User: How can a small protein grip a site that offers an exposed strand lined with arginine and lysine, next to a helix bearing leucine and phenylalanine? The target is the protein component of ribonuclease P from Spirochaeta thermophila.

Target sequence: MKRSLTKKERLARPKDIQRLFLEGRKVRVKGAGLTFIENGRDYCRILFVVPRSIKSKVERNRLKRVARECVRLQKDLLPPGYDLALILFPGDYLYEARMEQFRSLLKAAELVGEMDRIS

Starting binder, an 82-residue miniprotein: NEEREKEIIEWMDAYWSATEDIVERQGTLILNYKNGIASIETTAKSKEEAEEVKKELREAAKAIGGALSEENINISVKYEEQ

This is the structural model for those sequences.
Amino acid sequence: MKRSLTKKERLARPKDIQRLFLEGRKVRVKGAGLTFIENGRDYCRILFVVPRSIKSKVERNRLKRVARECVRLQKDLLPPGYDLALILFPGDYLYEARMEQFRSLLKAAELVGEMDRIS
Amino acid sequence: NEEREKEIIEWMDAYWSATEDIVERQGTLILNYKNGIASIETTAKSKEEAEEVKKELREAAKAIGGALSEENINISVKYEEQ
Repeated sequence: MKRSLTKKERLARPKDIQRLFLEGRKVRVKGAGLTFIENGRDYCRILFVVPRSIKSKVERNRLKRVARECVRLQKDLLPPGYDLALILFPGDYLYEARMEQFRSLLKAAELVGEMDRIS
Repeated sequence: NEEREKEIIEWMDAYWSATEDIVERQGTLILNYKNGIASIETTAKSKEEAEEVKKELREAAKAIGGALSEENINISVKYEEQ
């Protein structure tokens, strides 16, 4: 199973990002949020966001790294055809809790596949 | 139009922050903006809790004010009884 995010899976164009945040649906669970919109492609694109309240570069980079890793290790859960923005809020969450936050967001957004619904 | 879109995005971000305690208690919250209306959805464990949560969600929107007024906000709190 591939565990790296490719360049085409990066959501980077400013207009695409603006459309995502304006028109995308937003789901929040404790500790994390997901914004998502259909993208018309056969693959997923993702953006990692850090709350504006976090000013420390070290903390911002750490939070982004945790978010990227949680998605990379669960890359098979990424929904084809969607642009996503994942935000992790600060808190004392262990790595496994962060992994579960991503899964919970996909479930609440109704973006889970057949396998995930049958656990 | 660009300035209005930015105001809507900022309103939604502020609402996101203002409802943190509610999300922590209720588990999830869904926010969507379409055709001038912000739709806010969550769940509750009973009809009575749903009414309380709906009131709290509306009060959070009033506290922010600004880009969206009450007639532009729809709140839905779903509940199931066992």

Reply: It has to accommodate positive charge, backbone groups and greasy side chains together. In the starting model, the binder's first strand pairs with the target's at Lys26 and Arg28, while its first helix reaches from target Gln18, Phe21 and Leu22 across to Val29. All structures and binding effects here, however plausible, are computed rather than measured. Each step tries swaps on the reference, the best design so far.

User: Binder Leu31, in the strand, rests against target Lys26 and shares a backbone hydrogen bond with it. Verdict on L31W?

Reply: Strongly detrimental, by prediction. Tryptophan keeps both contacts, so they don't explain the loss; its bulk may be hard to accommodate.

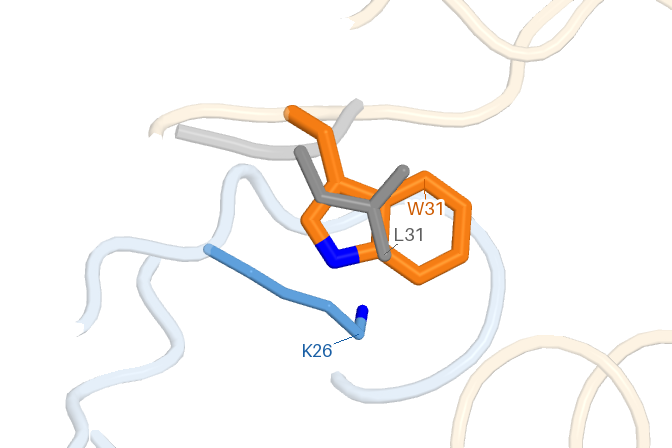
L31W beside target Lys26, with the old side chain gray, the new one orange and target residues blue. These views use one predicted model apiece and draw its polar contacts as dashes; some don't hold up in repeat predictions, and the text doesn't count them.

User: In the binder's helix, Glu5 hydrogen-bonds to target Gln18 and touches Leu22, while Val23 lies against target Arg28 and Val29. How does binding shift, if at all, with E5S+V23E?

Reply: Predicted binding shifts far downward, and no reliable bound arrangement emerges. Serine may be too short, or glutamate too polar for valine's place; the pair doesn't separate them.

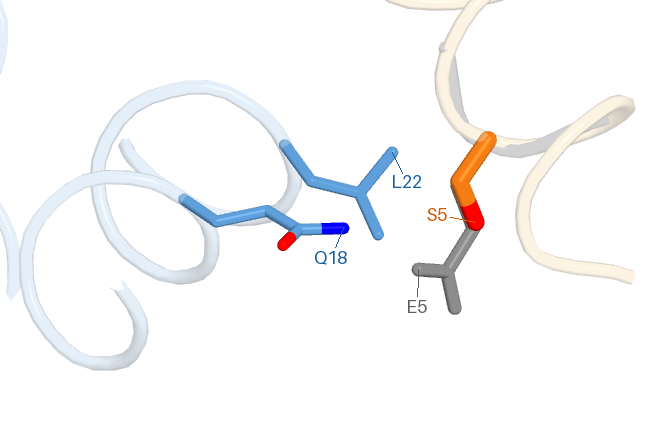
E5S near target Gln18 and Leu22, overlaid on the reference pose.

User: Binder Leu29 and Leu31 pair through their backbones with target Arg28 and Lys26. Is binding lower or higher after L29A+L31V?

Reply: Much lower in the prediction, which cannot place the binder with confidence. Smaller side chains could still make backbone bonds, so perhaps the leucines support the strand itself.

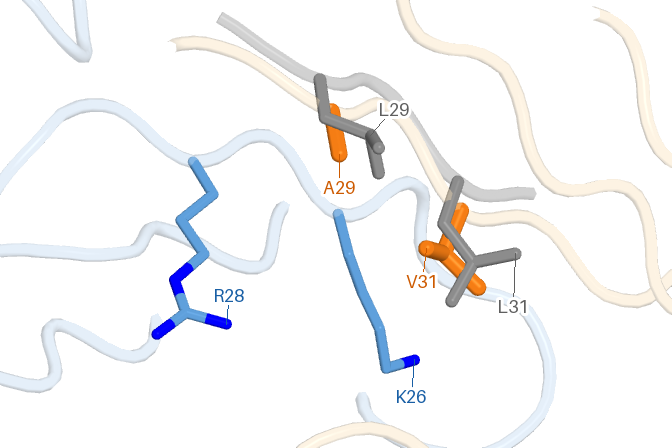
L29A+L31V with target Lys26 and Arg28.

User: Binder Thr28, in a loop, only grazes target Arg28, Val29 and Ala108. Is binding impaired by T28E?

Reply: Yes, it is predicted to be impaired. Glutamate grazes the same residues without forming a salt bridge, and binder Trp16 gains contact with target Phe89. An unpaired charge beside valine and alanine may be costly.

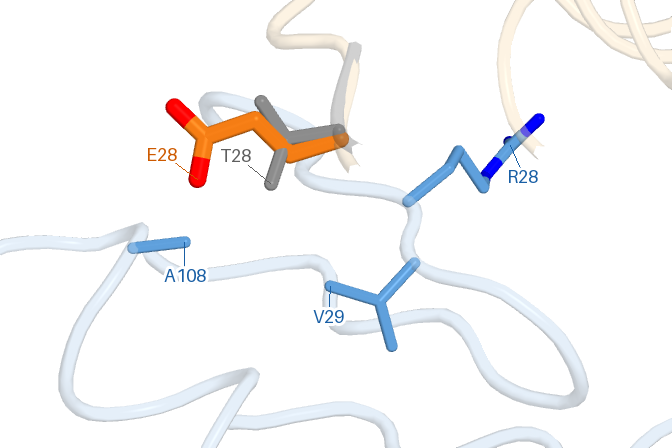
T28E with target Arg28, Val29 and Ala108.

User: Binder Glu20 lies along target Arg28 and forms a salt bridge with it, and binder Val23 touches Arg28 and Val29. Assess whether E20G+V23R is likely to gain or lose affinity.

Reply: Likely to lose a great deal, with no dependable model of the complex. The pair removes a favorable charge, adds a positive one near Arg28 and puts flexible glycine in a helix; any of these could contribute.

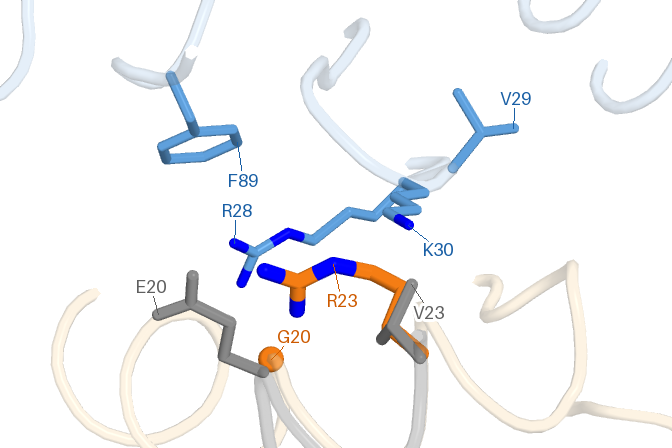
E20G+V23R overlaid on the reference pose, with target Arg28, Val29, Lys30 and Phe89.

User: Binder Glu5 and Glu20 make polar contacts with target Gln18 and Arg28, respectively. Verdict on E5R+E20L?

Reply: Predicted to be detrimental. Arg5 still touches target Leu22 but loses the hydrogen bond, and Leu20 merely brushes Arg28. Losing either polar contact could account for it.

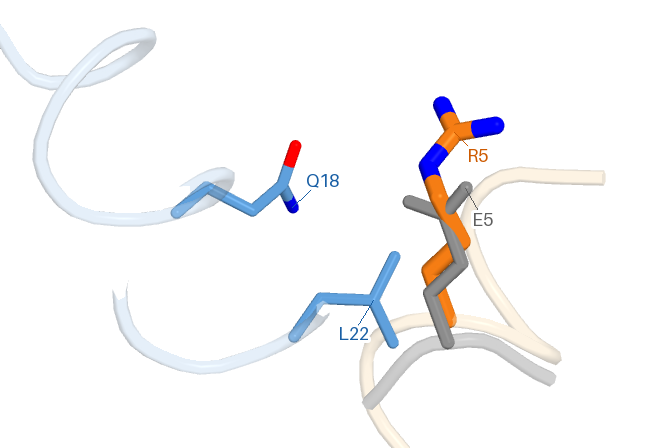
E5R with target Gln18 and Leu22.

User: Binder Gly27, in the loop, has only glancing contact with target Arg28, Val29 and Lys30. How does binding shift with G27N?

Reply: It doesn't shift appreciably in the model. Asparagine stays just as peripheral and probably suits a turn much as glycine does. The reference keeps Gly27.

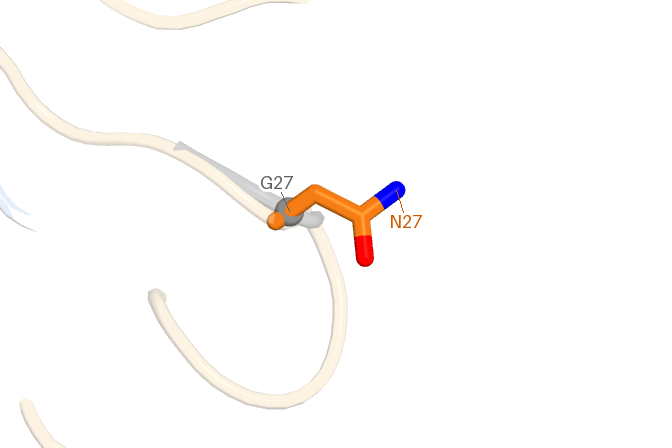
G27N, with no target residue close enough to be drawn.

User: Back to binder Leu31, against target Lys26. Is binding lower or higher after L31R?

Reply: Far lower, as computed, and the binder's placement becomes uncertain. Arginine may repel Lys26, but since tryptophan also fares badly, leucine's size and shape probably matter too.

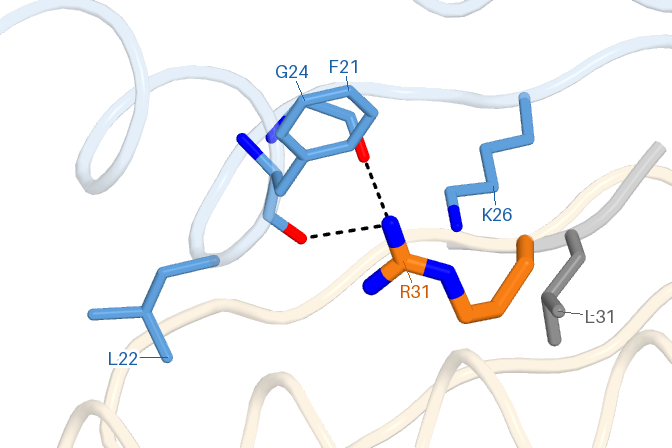
L31R with target Phe21, Leu22, Gly24 and Lys26.

User: Binder Tyr33, further along the strand, leans on target Leu22. Is binding impaired by Y33I?

Reply: Yes, severely, by prediction. Isoleucine hardly reaches Leu22, and binder Ile9 and Met12 lose their contact with it too. The ring seems to hold a hydrophobic cluster together.

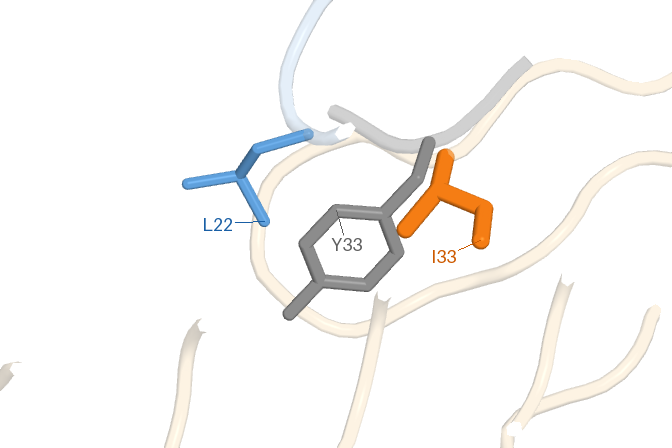
Y33I with target Leu22.

User: Binder Glu5 bonds to target Gln18, and both it and binder Ile8 touch target Leu22. Is E5Q+I8Y likely to gain or lose affinity?

Reply: Likely to lose heavily. Gln5 preserves glutamate's contacts, but Tyr8 only skims target Phe21, Leu22 and Lys26, and binder Met12 leaves Leu22. That suggests the tyrosine fits poorly, though neither swap is tested alone.

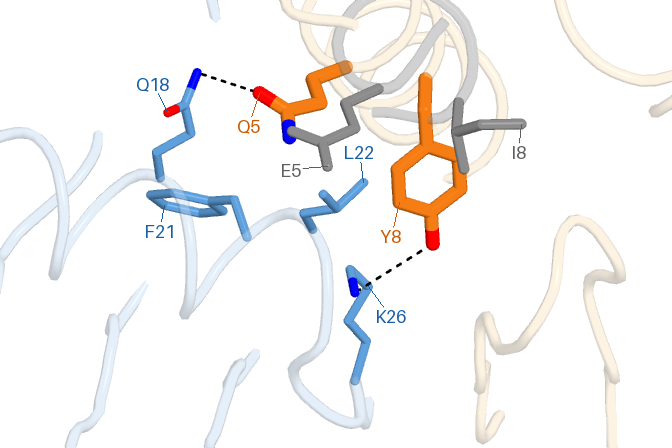
E5Q+I8Y with target Gln18, Phe21, Leu22 and Lys26.

User: Binder Thr28 sits at the fringe of target Arg28, Val29 and Ala108. Verdict on T28A?

Reply: Predicted to be beneficial, so T28A joins the reference. Alanine lightly touches Arg28 and Val29 and adds no contact to explain the gain. Given the glutamate result, a small nonpolar residue may simply sit more easily here.

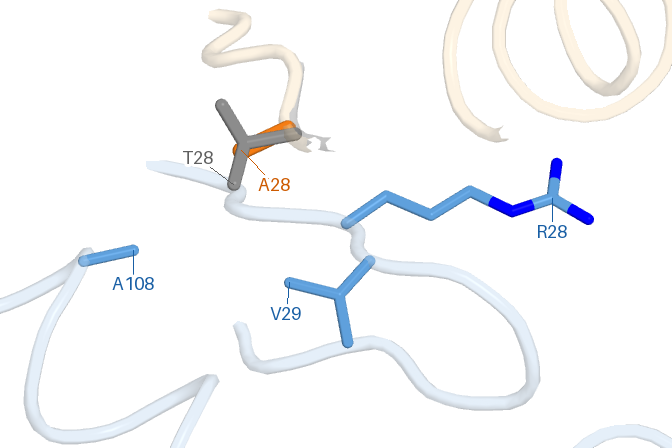
T28A with target Arg28, Val29 and Ala108.

User: In this reference, binder Trp16 contacts target Lys26, Arg28, Gly33 and Ile87, with a hydrogen bond to Arg28 involving backbone. Binder Asn32 lies against target Arg25. How does binding shift with W16M+N32R?

Reply: It shifts upward in the prediction, and both swaps are carried forward. Met16 keeps the Lys26 and Arg28 contacts, hydrogen bond included, while Arg32 lies against Arg25 despite their like charges. Flexible methionine might fit better, or arginine might offer more surface, but neither can be credited alone.

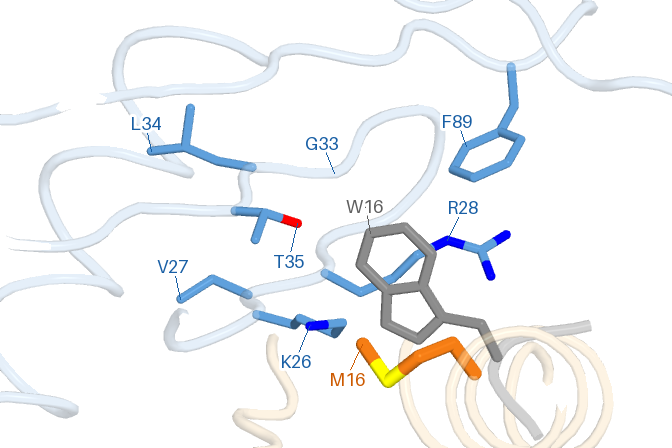
W16M with target Lys26, Val27, Arg28, Gly33, Leu34, Thr35 and Phe89.

User: Binder Glu2, at the start of the helix, has no lasting contact with the target. Is binding lower or higher after E2P?

Reply: Neither; predicted binding is essentially the same. Proline makes no steady contact either, and a helix's first turn usually tolerates it. Glu2 stays.

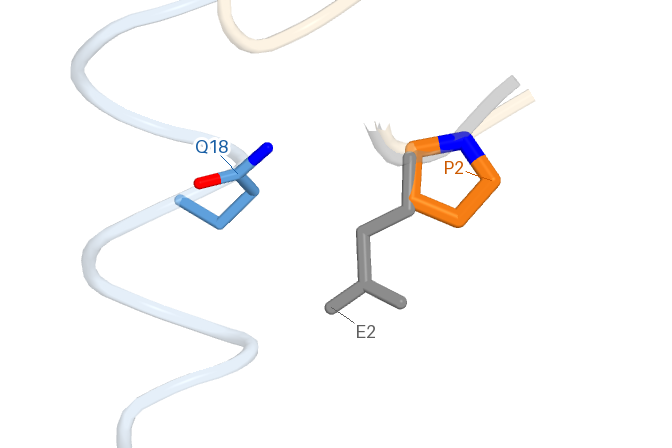
E2P with target Gln18.

User: Binder Ile9 nestles against target Phe21 and Leu22, and binder Arg32 sits beside target Arg25. Is binding impaired by I9Y+R32E?

Reply: Yes, the predicted loss is large. Glu32 gains a salt bridge with Arg25, but Tyr9 touches only Phe21, and binder Tyr33 also loses Leu22. Disruption around Leu22 plausibly outweighs the charge pairing, though the swaps aren't separated.

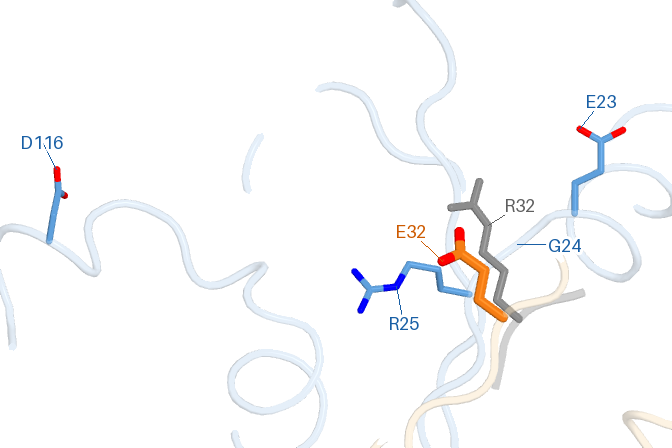
R32E with target Glu23, Gly24, Arg25 and Asp116.

User: Binder Val23 touches target Arg28 and Val29, and binder Leu29 pairs with Arg28's backbone. Is V23I+L29A likely to gain or lose affinity?

Reply: Likely to lose substantially. Ala29 retains the backbone bond, while Ile23 keeps Arg28 but loses Val29. Either a poorer fit at 23 or weaker support for the strand could be responsible.

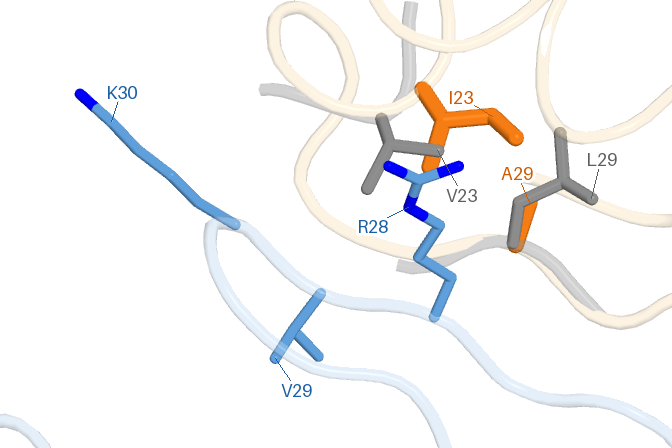
V23I+L29A with target Arg28, Val29 and Lys30.

User: Binder Glu24 rests against target Lys30, and binder Leu29 makes that backbone bond to Arg28. Verdict on E24Y+L29V?

Reply: Very detrimental, as modelled, with no trustworthy bound position. The pair removes an acid near lysine and shortens a strand side chain, and this step cannot apportion the loss.

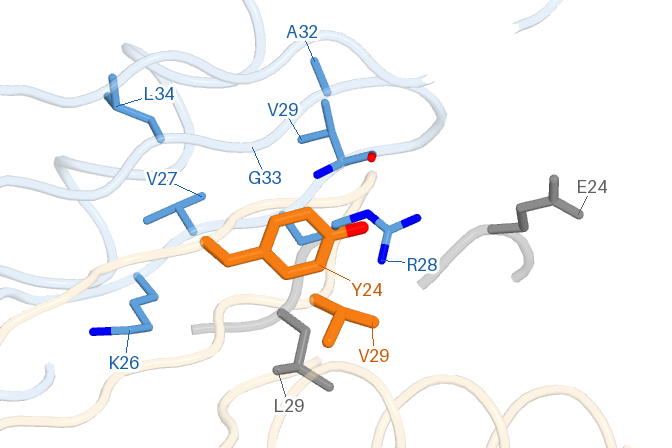
E24Y+L29V overlaid on the reference pose, with target Lys26 to Val29 and Ala32 to Leu34.

User: Binder Val23 spans target Arg28 and Val29. How does binding shift with V23S alone?

Reply: Sharply downward, by prediction. Serine loses Val29 and scarcely meets Arg28, although binder Glu20 now lies against that arginine. Valine appears to supply a nonpolar patch of just the needed size, consistent with the losses in pairs carrying glutamate, arginine or isoleucine here.

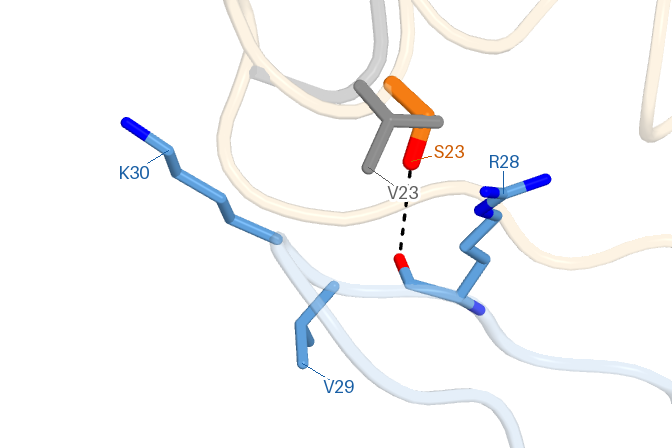
V23S with target Arg28, Val29 and Lys30.

User: Binder Glu24 touches target Lys30. Is binding lower or higher after E24Y by itself?

Reply: Much lower, as computed, again without a credible complex. This swap thus suffices for a loss like that of E24Y+L29V, leaving L29V's effect unknown. The ring may be too bulky, or the negative charge may be needed near this basic strand.

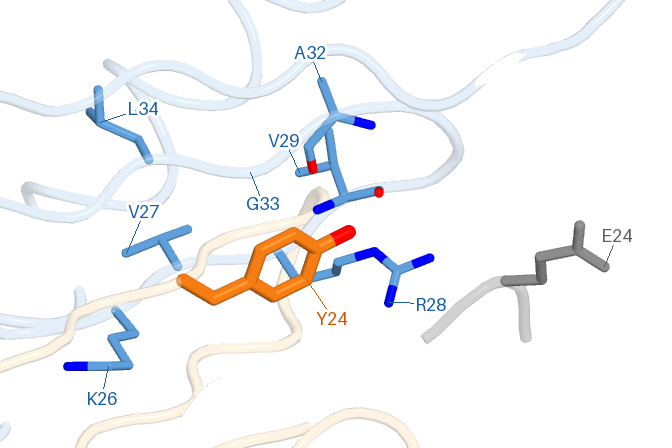
E24Y overlaid on the reference pose, with target Lys26 to Val29 and Ala32 to Leu34.

User: Binder Arg32 lies against target Arg25, positive beside positive. Is binding impaired by R32Y?

Reply: Not at all; predicted binding is enhanced, and R32Y enters the reference. Tyrosine keeps the Arg25 contact without the repulsion, though binder Ile30 loses target Val27. Aromatic rings often stack well against arginine, which may contribute.

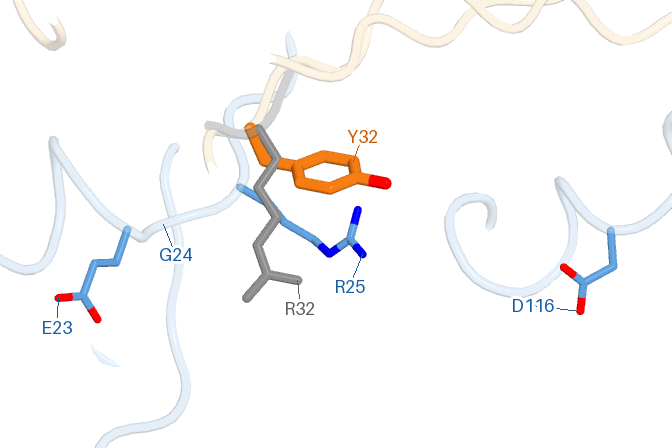
R32Y with target Glu23, Gly24, Arg25 and Asp116.

User: Which design comes out best, and what does this target want?

Reply: The best carries W16M+T28A+N32Y. Its predicted binding is far better than the starting design's, and its modelled interface is confident.

Final sequence: NEEREKEIIEWMDAYMSATEDIVERQGALILYYKNGIASIETTAKSKEEAEEVKKELREAAKAIGGALSEENINISVKYEEQ

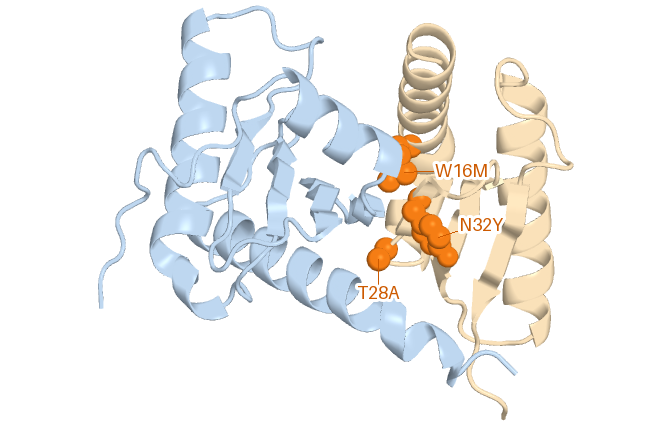
The final complex, with the target pale blue, the binder pale orange and side chains that differ from the start as orange spheres.

The predictions favor a binder strand that pairs with target Lys26 and Arg28, with leucine retained at binder positions 29 and 31. Around target Phe21 and Leu22, they favor the aliphatic side chains of binder Ile8, Ile9 and Met12. Tyr33 is also worth keeping, although its Leu22 contact is not evident in the final model.

Along the binder's helix, they favor compact Val23 against target Arg28 and Val29, and glutamates at 5, 20 and 24 facing target Gln18, Arg28 and Lys30; of those acids, only Glu24 is tested alone. Binder position 32 does well with tyrosine against target Arg25, and position 28 with small, nonpolar alanine. Met16 suits target Arg28, though its own contribution is not isolated.

They disfavor tryptophan or arginine at binder position 31, isoleucine at 33, serine at 23, tyrosine at 24 and glutamate at 28, and probably tyrosine at 8 or 9. Although the site is basic, the predictions favor preserving close nonpolar fit over simply adding negative charge.